# Mutating a minibinder against a photosynthetic complex assembly protein

The target was a photosynthetic complex assembly protein from Halieaceae.

Target sequence: MVVFTVIGVASLRLSGYEPPAEPRGAMVDSRLLRFEDVRNGLVYVYDAQSGDRLAQLAPAEDSFIRGIMRSMARARRARDIGMQPAFLLARYADGSLVLADTALENEVNLVAFGQTNEASFAALLTAEPR

Starting binder sequence: MYSELEGLSIDALEELIVFIQQMFPNEEFEKAYKEYQKSKDKEALIEIIAGYLEYLEEKGASELKMGFIIDFIADAADDFADDD

Predicted starting complex, target first:
Amino acid sequence: MVVFTVIGVASLRLSGYEPPAEPRGAMVDSRLLRFEDVRNGLVYVYDAQSGDRLAQLAPAEDSFIRGIMRSMARARRARDIGMQPAFLLARYADGSLVLADTALENEVNLVAFGQTNEASFAALLTAEPR
Amino acid sequence: MYSELEGLSIDALEELIVFIQQMFPNEEFEKAYKEYQKSKDKEALIEIIAGYLEYLEEKGASELKMGFIIDFIADAADDFADDD
Repeated sequence: MVVFTVIGVASLRLSGYEPPAEPRGAMVDSRLLRFEDVRNGLVYVYDAQSGDRLAQLAPAEDSFIRGIMRSMARARRARDIGMQPAFLLARYADGSLVLADTALENEVNLVAFGQTNEASFAALLTAEPR
Repeated sequence: MYSELEGLSIDALEELIVFIQQMFPNEEFEKAYKEYQKSKDKEALIEIIAGYLEYLEEKGASELKMGFIIDFIADAADDFADDD
């Protein structure tokens, strides 16, 4: 019973999450990102505004980012939306780091996953083209 | 859920346990995974992951984090069907 309740609640929040309404203060830094599945299980990350490639995510080495994106991509597929619309990665004045789906208006506050995991996404805000 | 693990590829299971470890670090399961890597026995890996998930359930792990793990399993099951 407890496992079913936990699973159900988490799934509903991800698939049916409404646009963010939480006050976080001003957005202090942001980047629009696009994610592309490529062969060999790799995921390329692009700056959606410049088209520059920022990162290449490998299955074992970048498991946290890839796992979050699996869930967000799954939410898009449920509404027949592809990966062309960007995701917004934003740092706010209260210290939150938020990954928002611009197509579905759902989001994930990455602070909830701990400092190391948050930092893996934060690196994309400052990543240089590769 | 545990029967769903049997349908996943070994590559997906390996990525899954790393994802779980990053959200819920645990020395005993990390040690078990290292021992798994010597044999690459899929059934052993499934047992490790199943035990990890049971442990997390017993401890009342974060609903948010568990939701991402459940989504991973569901997505990987879909990908496995496409790999045929």

Every structure and binding outcome described here was computed, and none came from an experiment.

## Around the target's Phe64, Arg70 and Phe113

The first variant carried Q22K in the binder's helix 2, where Gln22 had hydrogen-bonded to the backbone of target Phe64 and, through its own backbone, to target Asn117. It was predicted to bind more tightly and became the working design. Lys22 kept the Asn117 bond and lay against Phe64, although binder Glu15 and Phe19 lost their backbone bonds to target Ser63. Lysine's long hydrocarbon stem may have suited the aromatic ring.

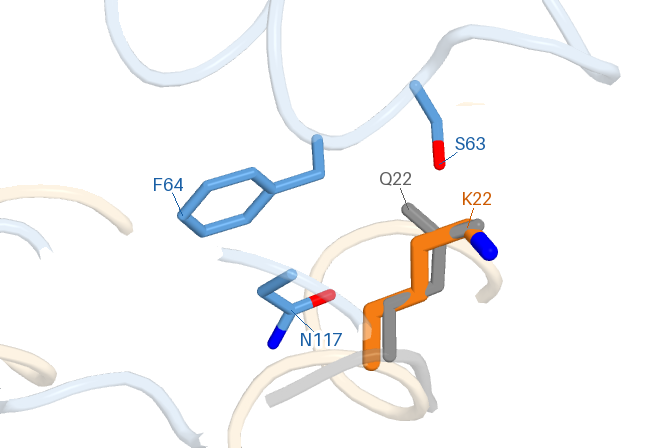
Q22K beside target Ser63, Phe64 and Asn117, with the old side chain gray, the new one orange and target residues blue. Dashes in these pictures mark polar contacts in a single prediction; only those that persist from model to model count as bonds in the text.

Next came F19V with F68V. Binder Phe19 had touched target Ser63, Phe64 and Gly67, while Phe68, in binder helix 5, had rested against target Ile68, Ser71, Val108 and Phe113. Predicted binding was far weaker. The binder could not be placed reliably, perhaps because valine was too short to fill the space left by one or both rings.

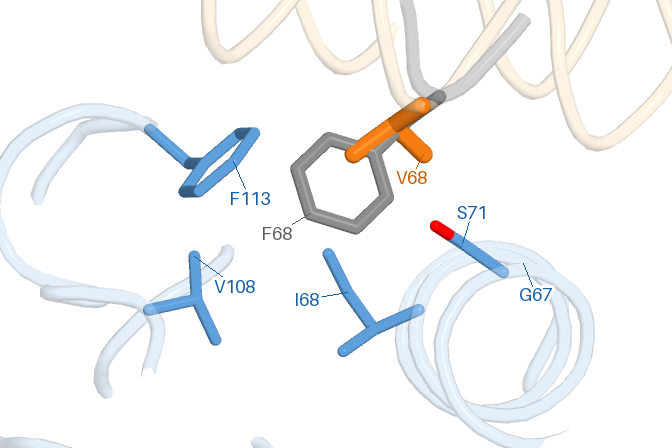
F68V near target Ile68, Ser71, Val108 and Phe113.

E15R and D75G replaced two binder acids. Glu15 had touched target Pro59 and formed salt bridges with Arg66 and Arg70, and Asp75 had paired with target Arg70 and Arg77. This variant was predicted to bind much more weakly. No dependable arrangement emerged, plausibly because an arginine-rich surface had lost negative partners and now faced an extra positive charge.

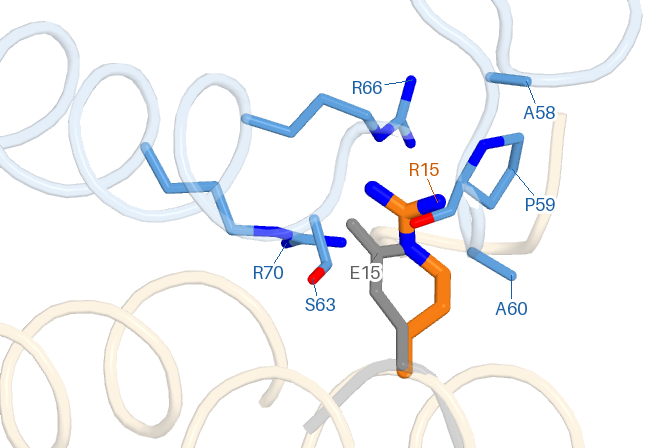
E15R, overlaid on the earlier design's pose, with target Pro59, Arg66 and Arg70.

F68Q with D75E altered the binder ring beside target Phe113 and the acid paired with target Arg70 and Arg77. The result was a large drop in computed affinity. Gln68 still touched target Ile68 and Phe113 and hydrogen-bonded to Ser71, but lost Val108. Glu75 kept the Arg77 salt bridge and merely leaned on Arg70. Either poorer packing or poorer charge pairing could have been responsible.

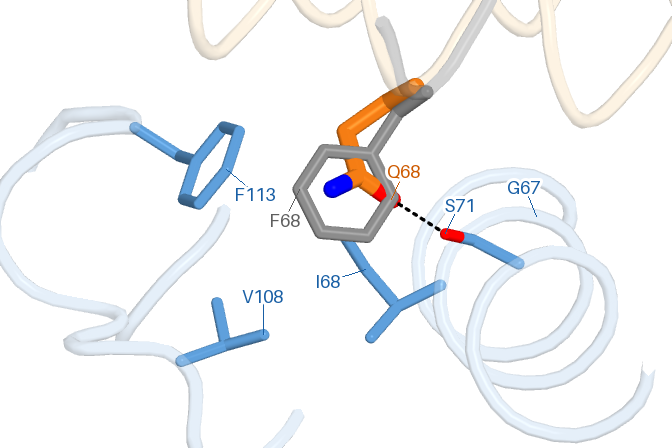
F68Q among target Ile68, Ser71, Val108 and Phe113.

## The rim near the target's Arg74, Ala60 and Val108

D78E lengthened a helix 5 acid that had formed a salt bridge with target Arg74. The variant was predicted to bind about as tightly as the working design and was not kept. Glu78 reached both Arg74 and Arg77 on the target, and binder Asp71 also paired with Arg74. Surface salt bridges compete with water, which may explain why more of them added little.

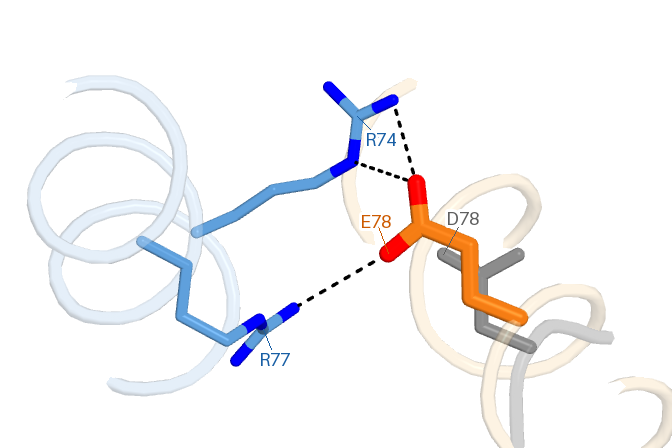
D78E with target Arg74 and Arg77.

In helix 2, A12D was combined with V18S. Ala12 had made no lasting contact, and Val18 had rested on target Ser63. This pair was predicted to bind more tightly, and both mutations joined Q22K in the working design. Asp12 formed a salt bridge with target Arg70. Ser18 nestled against target Ala60 and hydrogen-bonded to its backbone and to Ser63, while binder Phe19 regained its backbone bond to Ser63. Both new residues seemed to match their polar surroundings, but their contributions were not separated.

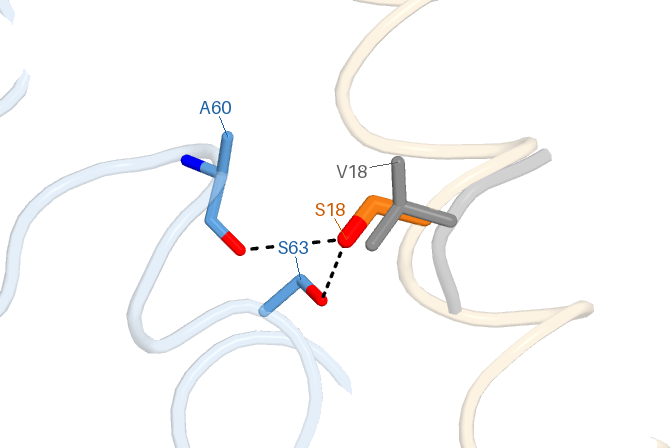
V18S beside target Ala60 and Ser63.

I10L changed a helix 2 residue with no persistent target contact, and the accompanying L64E changed a helix 5 leucine that had touched target Phe113. Predicted affinity hardly moved, so neither was adopted. Glu64 only grazed target Val108, but binder Lys65 gained a hydrogen bond to the backbone of target Ala112, and binder Asp75 settled against target Arg70. These gains may have offset the lost packing.

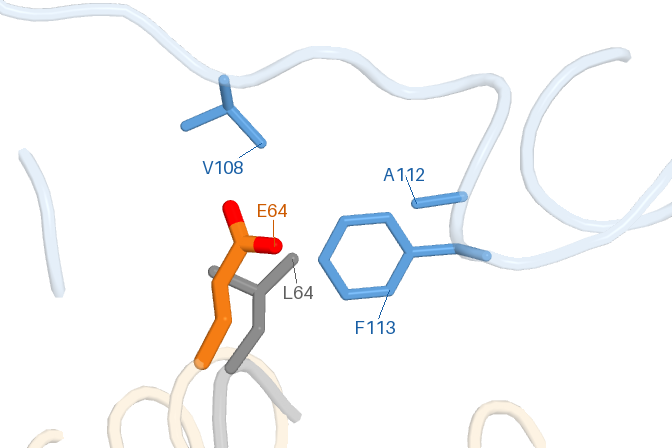
L64E near target Val108, Ala112 and Phe113.

A74E put an acid in helix 5 where Ala74 had just brushed target Arg74. Binding was predicted to stay about the same, and the working design stood. Glu74 formed a salt bridge with Arg74 and the binder shifted on the target. As with D78E, extra charge pairing here appeared to be worth little.

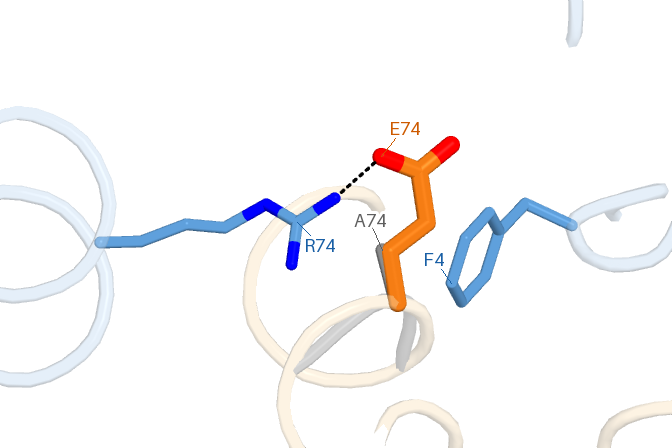
A74E with target Phe4 and Arg74, the old binder overlaid on the new pose.

## Along the target's Ser63 to Arg77 helix and nearby Phe113

F19E replaced the binder ring that had covered target Ser63, Phe64 and Gly67. The variant was predicted to bind far more weakly. Its position on the target was uncertain, but the likely cost was trading a broad nonpolar contact for a charge that would be hard to bury.

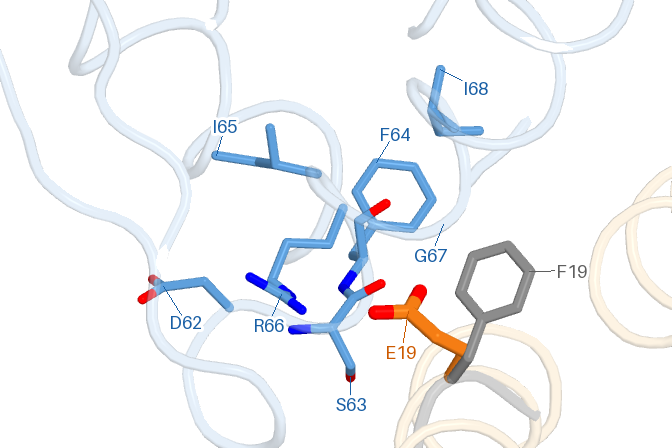
F19E, overlaid on the earlier design's pose, with target Ser63, Phe64 and Gly67.

L64E was then tried alone, again removing the leucine that touched target Phe113. Modelled binding was essentially unchanged, and the mutation was left out. Glu64 skimmed target Val108 and Phe113. The Lys65 and Asp75 contacts seen earlier with this mutation returned, and binder Ala74 packed against target Arg74. The leucine's contribution therefore seemed small or replaceable.

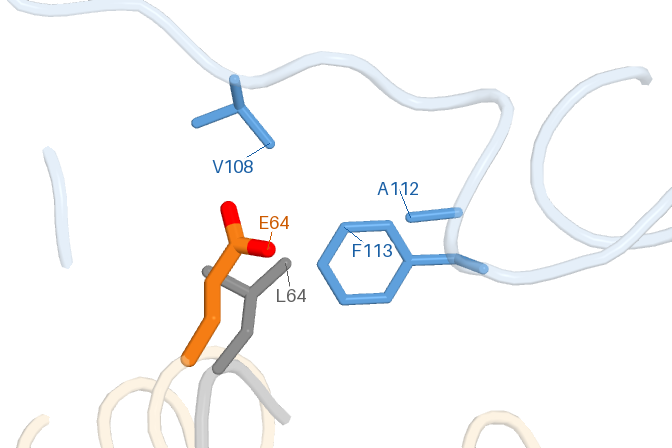
L64E beside target Val108, Ala112 and Phe113.

E15Y exchanged the acid that had touched target Pro59 and paired with Arg66 and Arg70 for a neutral aromatic residue. Predicted affinity fell steeply. There was no trustworthy complex to inspect, but this single mutation suggested that the charge or fit of Glu15 mattered in its own right.

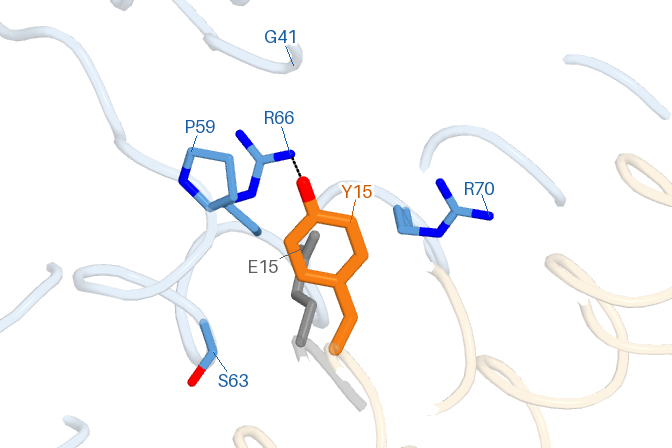
E15Y near target Pro59, Arg66 and Arg70.

F68S and D75T brought small hydroxyl side chains to helix 5, replacing the ring against target Ile68, Val108 and Phe113 and the acid paired with target Arg70 and Arg77. Much weaker binding was predicted. The binder found no well-defined placement, possibly through losing nonpolar packing, salt bridges or both.

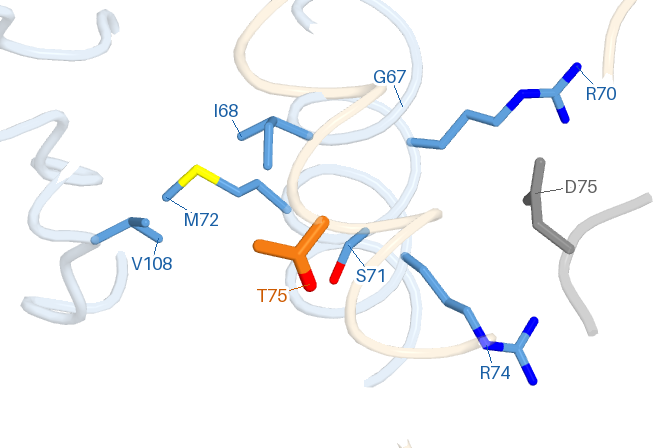
D75T, overlaid on the earlier design's pose, with target Arg70, Ser71 and Arg74.

F68I with D75E changed the same packing and salt-bridging residues while keeping one nonpolar and the other acidic. It too was predicted to bind far more weakly. The contacts could not be assigned with confidence, but the result suggested that size and shape mattered at one or both positions.

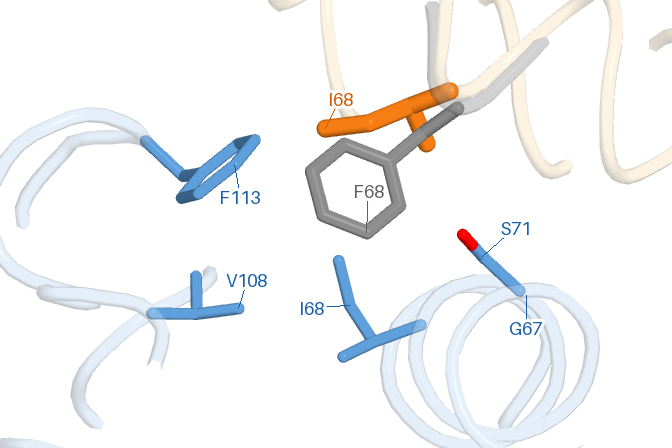
F68I, overlaid on the earlier design's pose, with target Ile68, Val108 and Phe113.

## The binder's helix 4 and its contact helices 2 and 5

E43K reversed a charge in helix 4, where Glu43 had no regular partner on the target. Predicted binding remained comparable, and the working design was retained. Lys43 found no partner either, presumably lying too far away to matter.

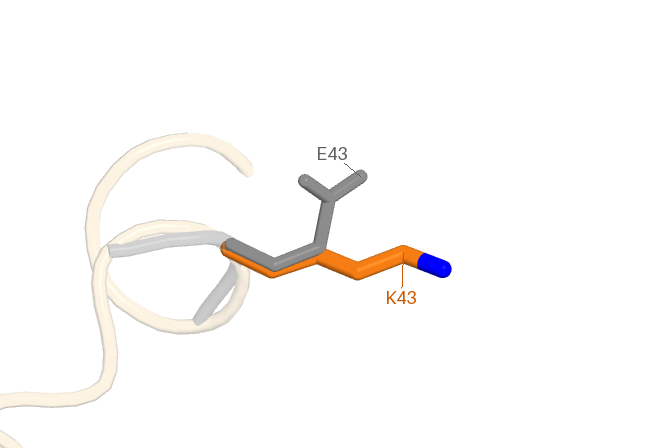
E43K, with no target residue near enough to be drawn.

E15R was next paired with A74D. Binder Glu15 had bridged target Arg66 and Arg70, whereas Ala74 had scarcely reached target Arg74. The variant was predicted to bind much more weakly. It gave no convincing bound arrangement, like every other variant lacking Glu15, which made E15R the likelier cause, although A74D was never tested alone.

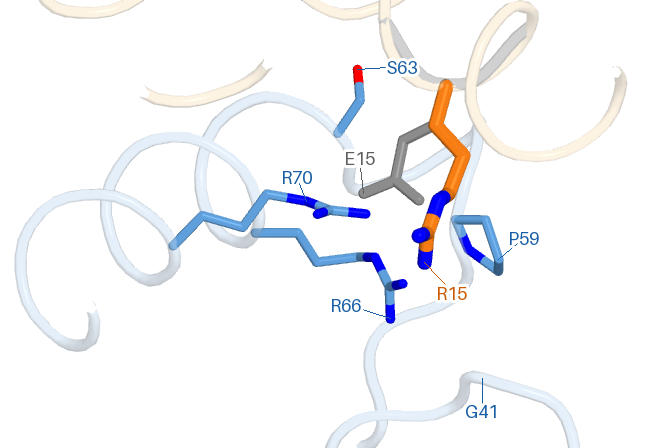
E15R, superimposed on the earlier design's pose, near target Pro59, Ser63, Arg66 and Arg70.

K22Y came with F68I. In the working design, Lys22 had hydrogen-bonded to the backbone of target Ala60 as well as contacting Phe64 and Asn117, and binder Phe68 had touched target Ile68, Ser71, Val108 and Phe113. Computed binding weakened greatly. Tyr22 kept Phe64 and Asn117, touched target Ser63 and bonded to the backbone of target Glu61 in place of Ala60. The binder's new Ile68 lost Ser71 and Val108. Despite some new contacts elsewhere, binder Ser18 lost its bond to Ala60 and Phe19 lost its hold on Ser63. A disturbed helix 2, the smaller residue at binder position 68, or both could explain the decline.

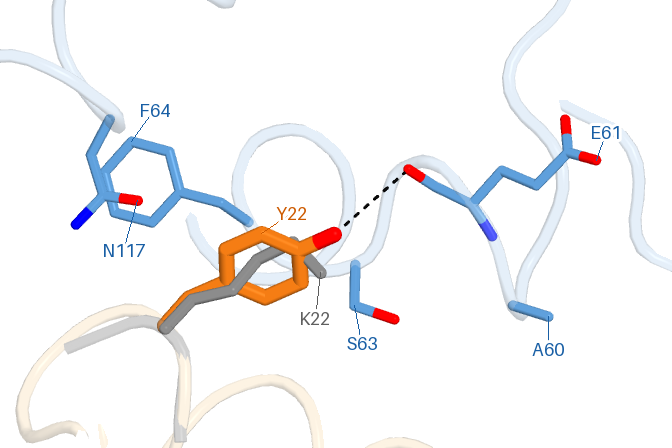
K22Y among target Ala60, Glu61, Ser63, Phe64 and Asn117.

K22P changed only the lysine that had contacted target Ala60, Phe64 and Asn117. This variant was predicted to bind far more weakly. Pro22 made just a glancing contact with Asn117, and binder Ser18 and Phe19 lost their hydrogen bonds to target Ala60 and Ser63, respectively. Proline lacks both lysine's reach and a backbone NH, so it may have distorted the helix as well as removing contacts.

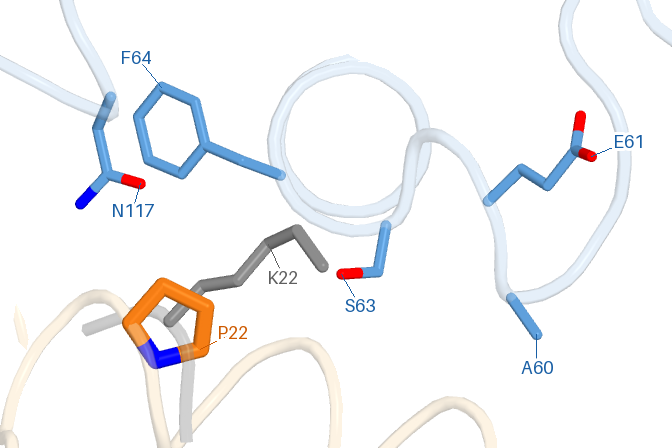
K22P near target Ala60, Ser63, Phe64 and Asn117.

## The interface as a whole

The best design carried A12D, V18S and Q22K. It was predicted to bind more tightly than the starting binder, and its interface was modelled with confidence.

Final binder sequence: MYSELEGLSIDDLEELISFIQKMFPNEEFEKAYKEYQKSKDKEALIEIIAGYLEYLEEKGASELKMGFIIDFIADAADDFADDD

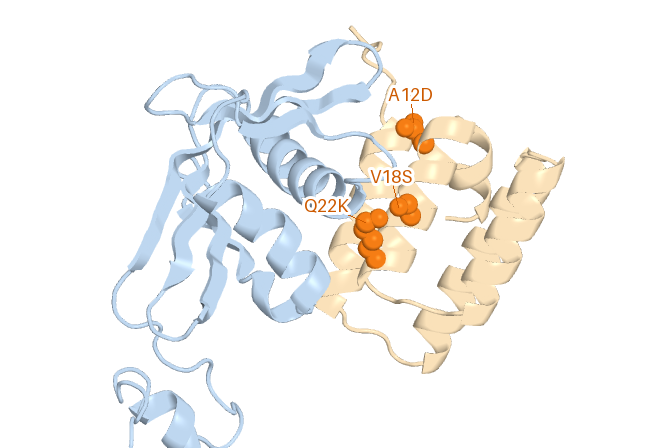
The final complex, with the target pale blue, the binder pale orange and the side chains that differ from the start as orange spheres.

The predictions favored a binder that combined aromatic packing with well-placed acids. That meant binder Phe19 against target Phe64 and Gly67, and binder Phe68 against target Ile68, Val108 and Phe113. It also meant binder Glu15 paired with target Arg66 and Arg70, and binder Asp75 with target Arg70 and Arg77. Single mutations supported the roles of Glu15 and Phe19, whereas Phe68 and Asp75 were only ever changed in double mutants.

Along binder helix 2, the predictions preferred lysine at position 22 beside target Phe64, and the combination of Asp12 facing target Arg70 with a small, hydrogen-bonding Ser18 beside target Ala60 and Ser63. Binder positions 10, 43 and 64 tolerated the changes tried, and extra salt bridges from positions 74 and 78 brought no clear predicted gain. The changes to avoid were removing the acid at 15, putting an acid at 19 or proline at 22 and, less certainly, shrinking Phe68 or replacing Asp75.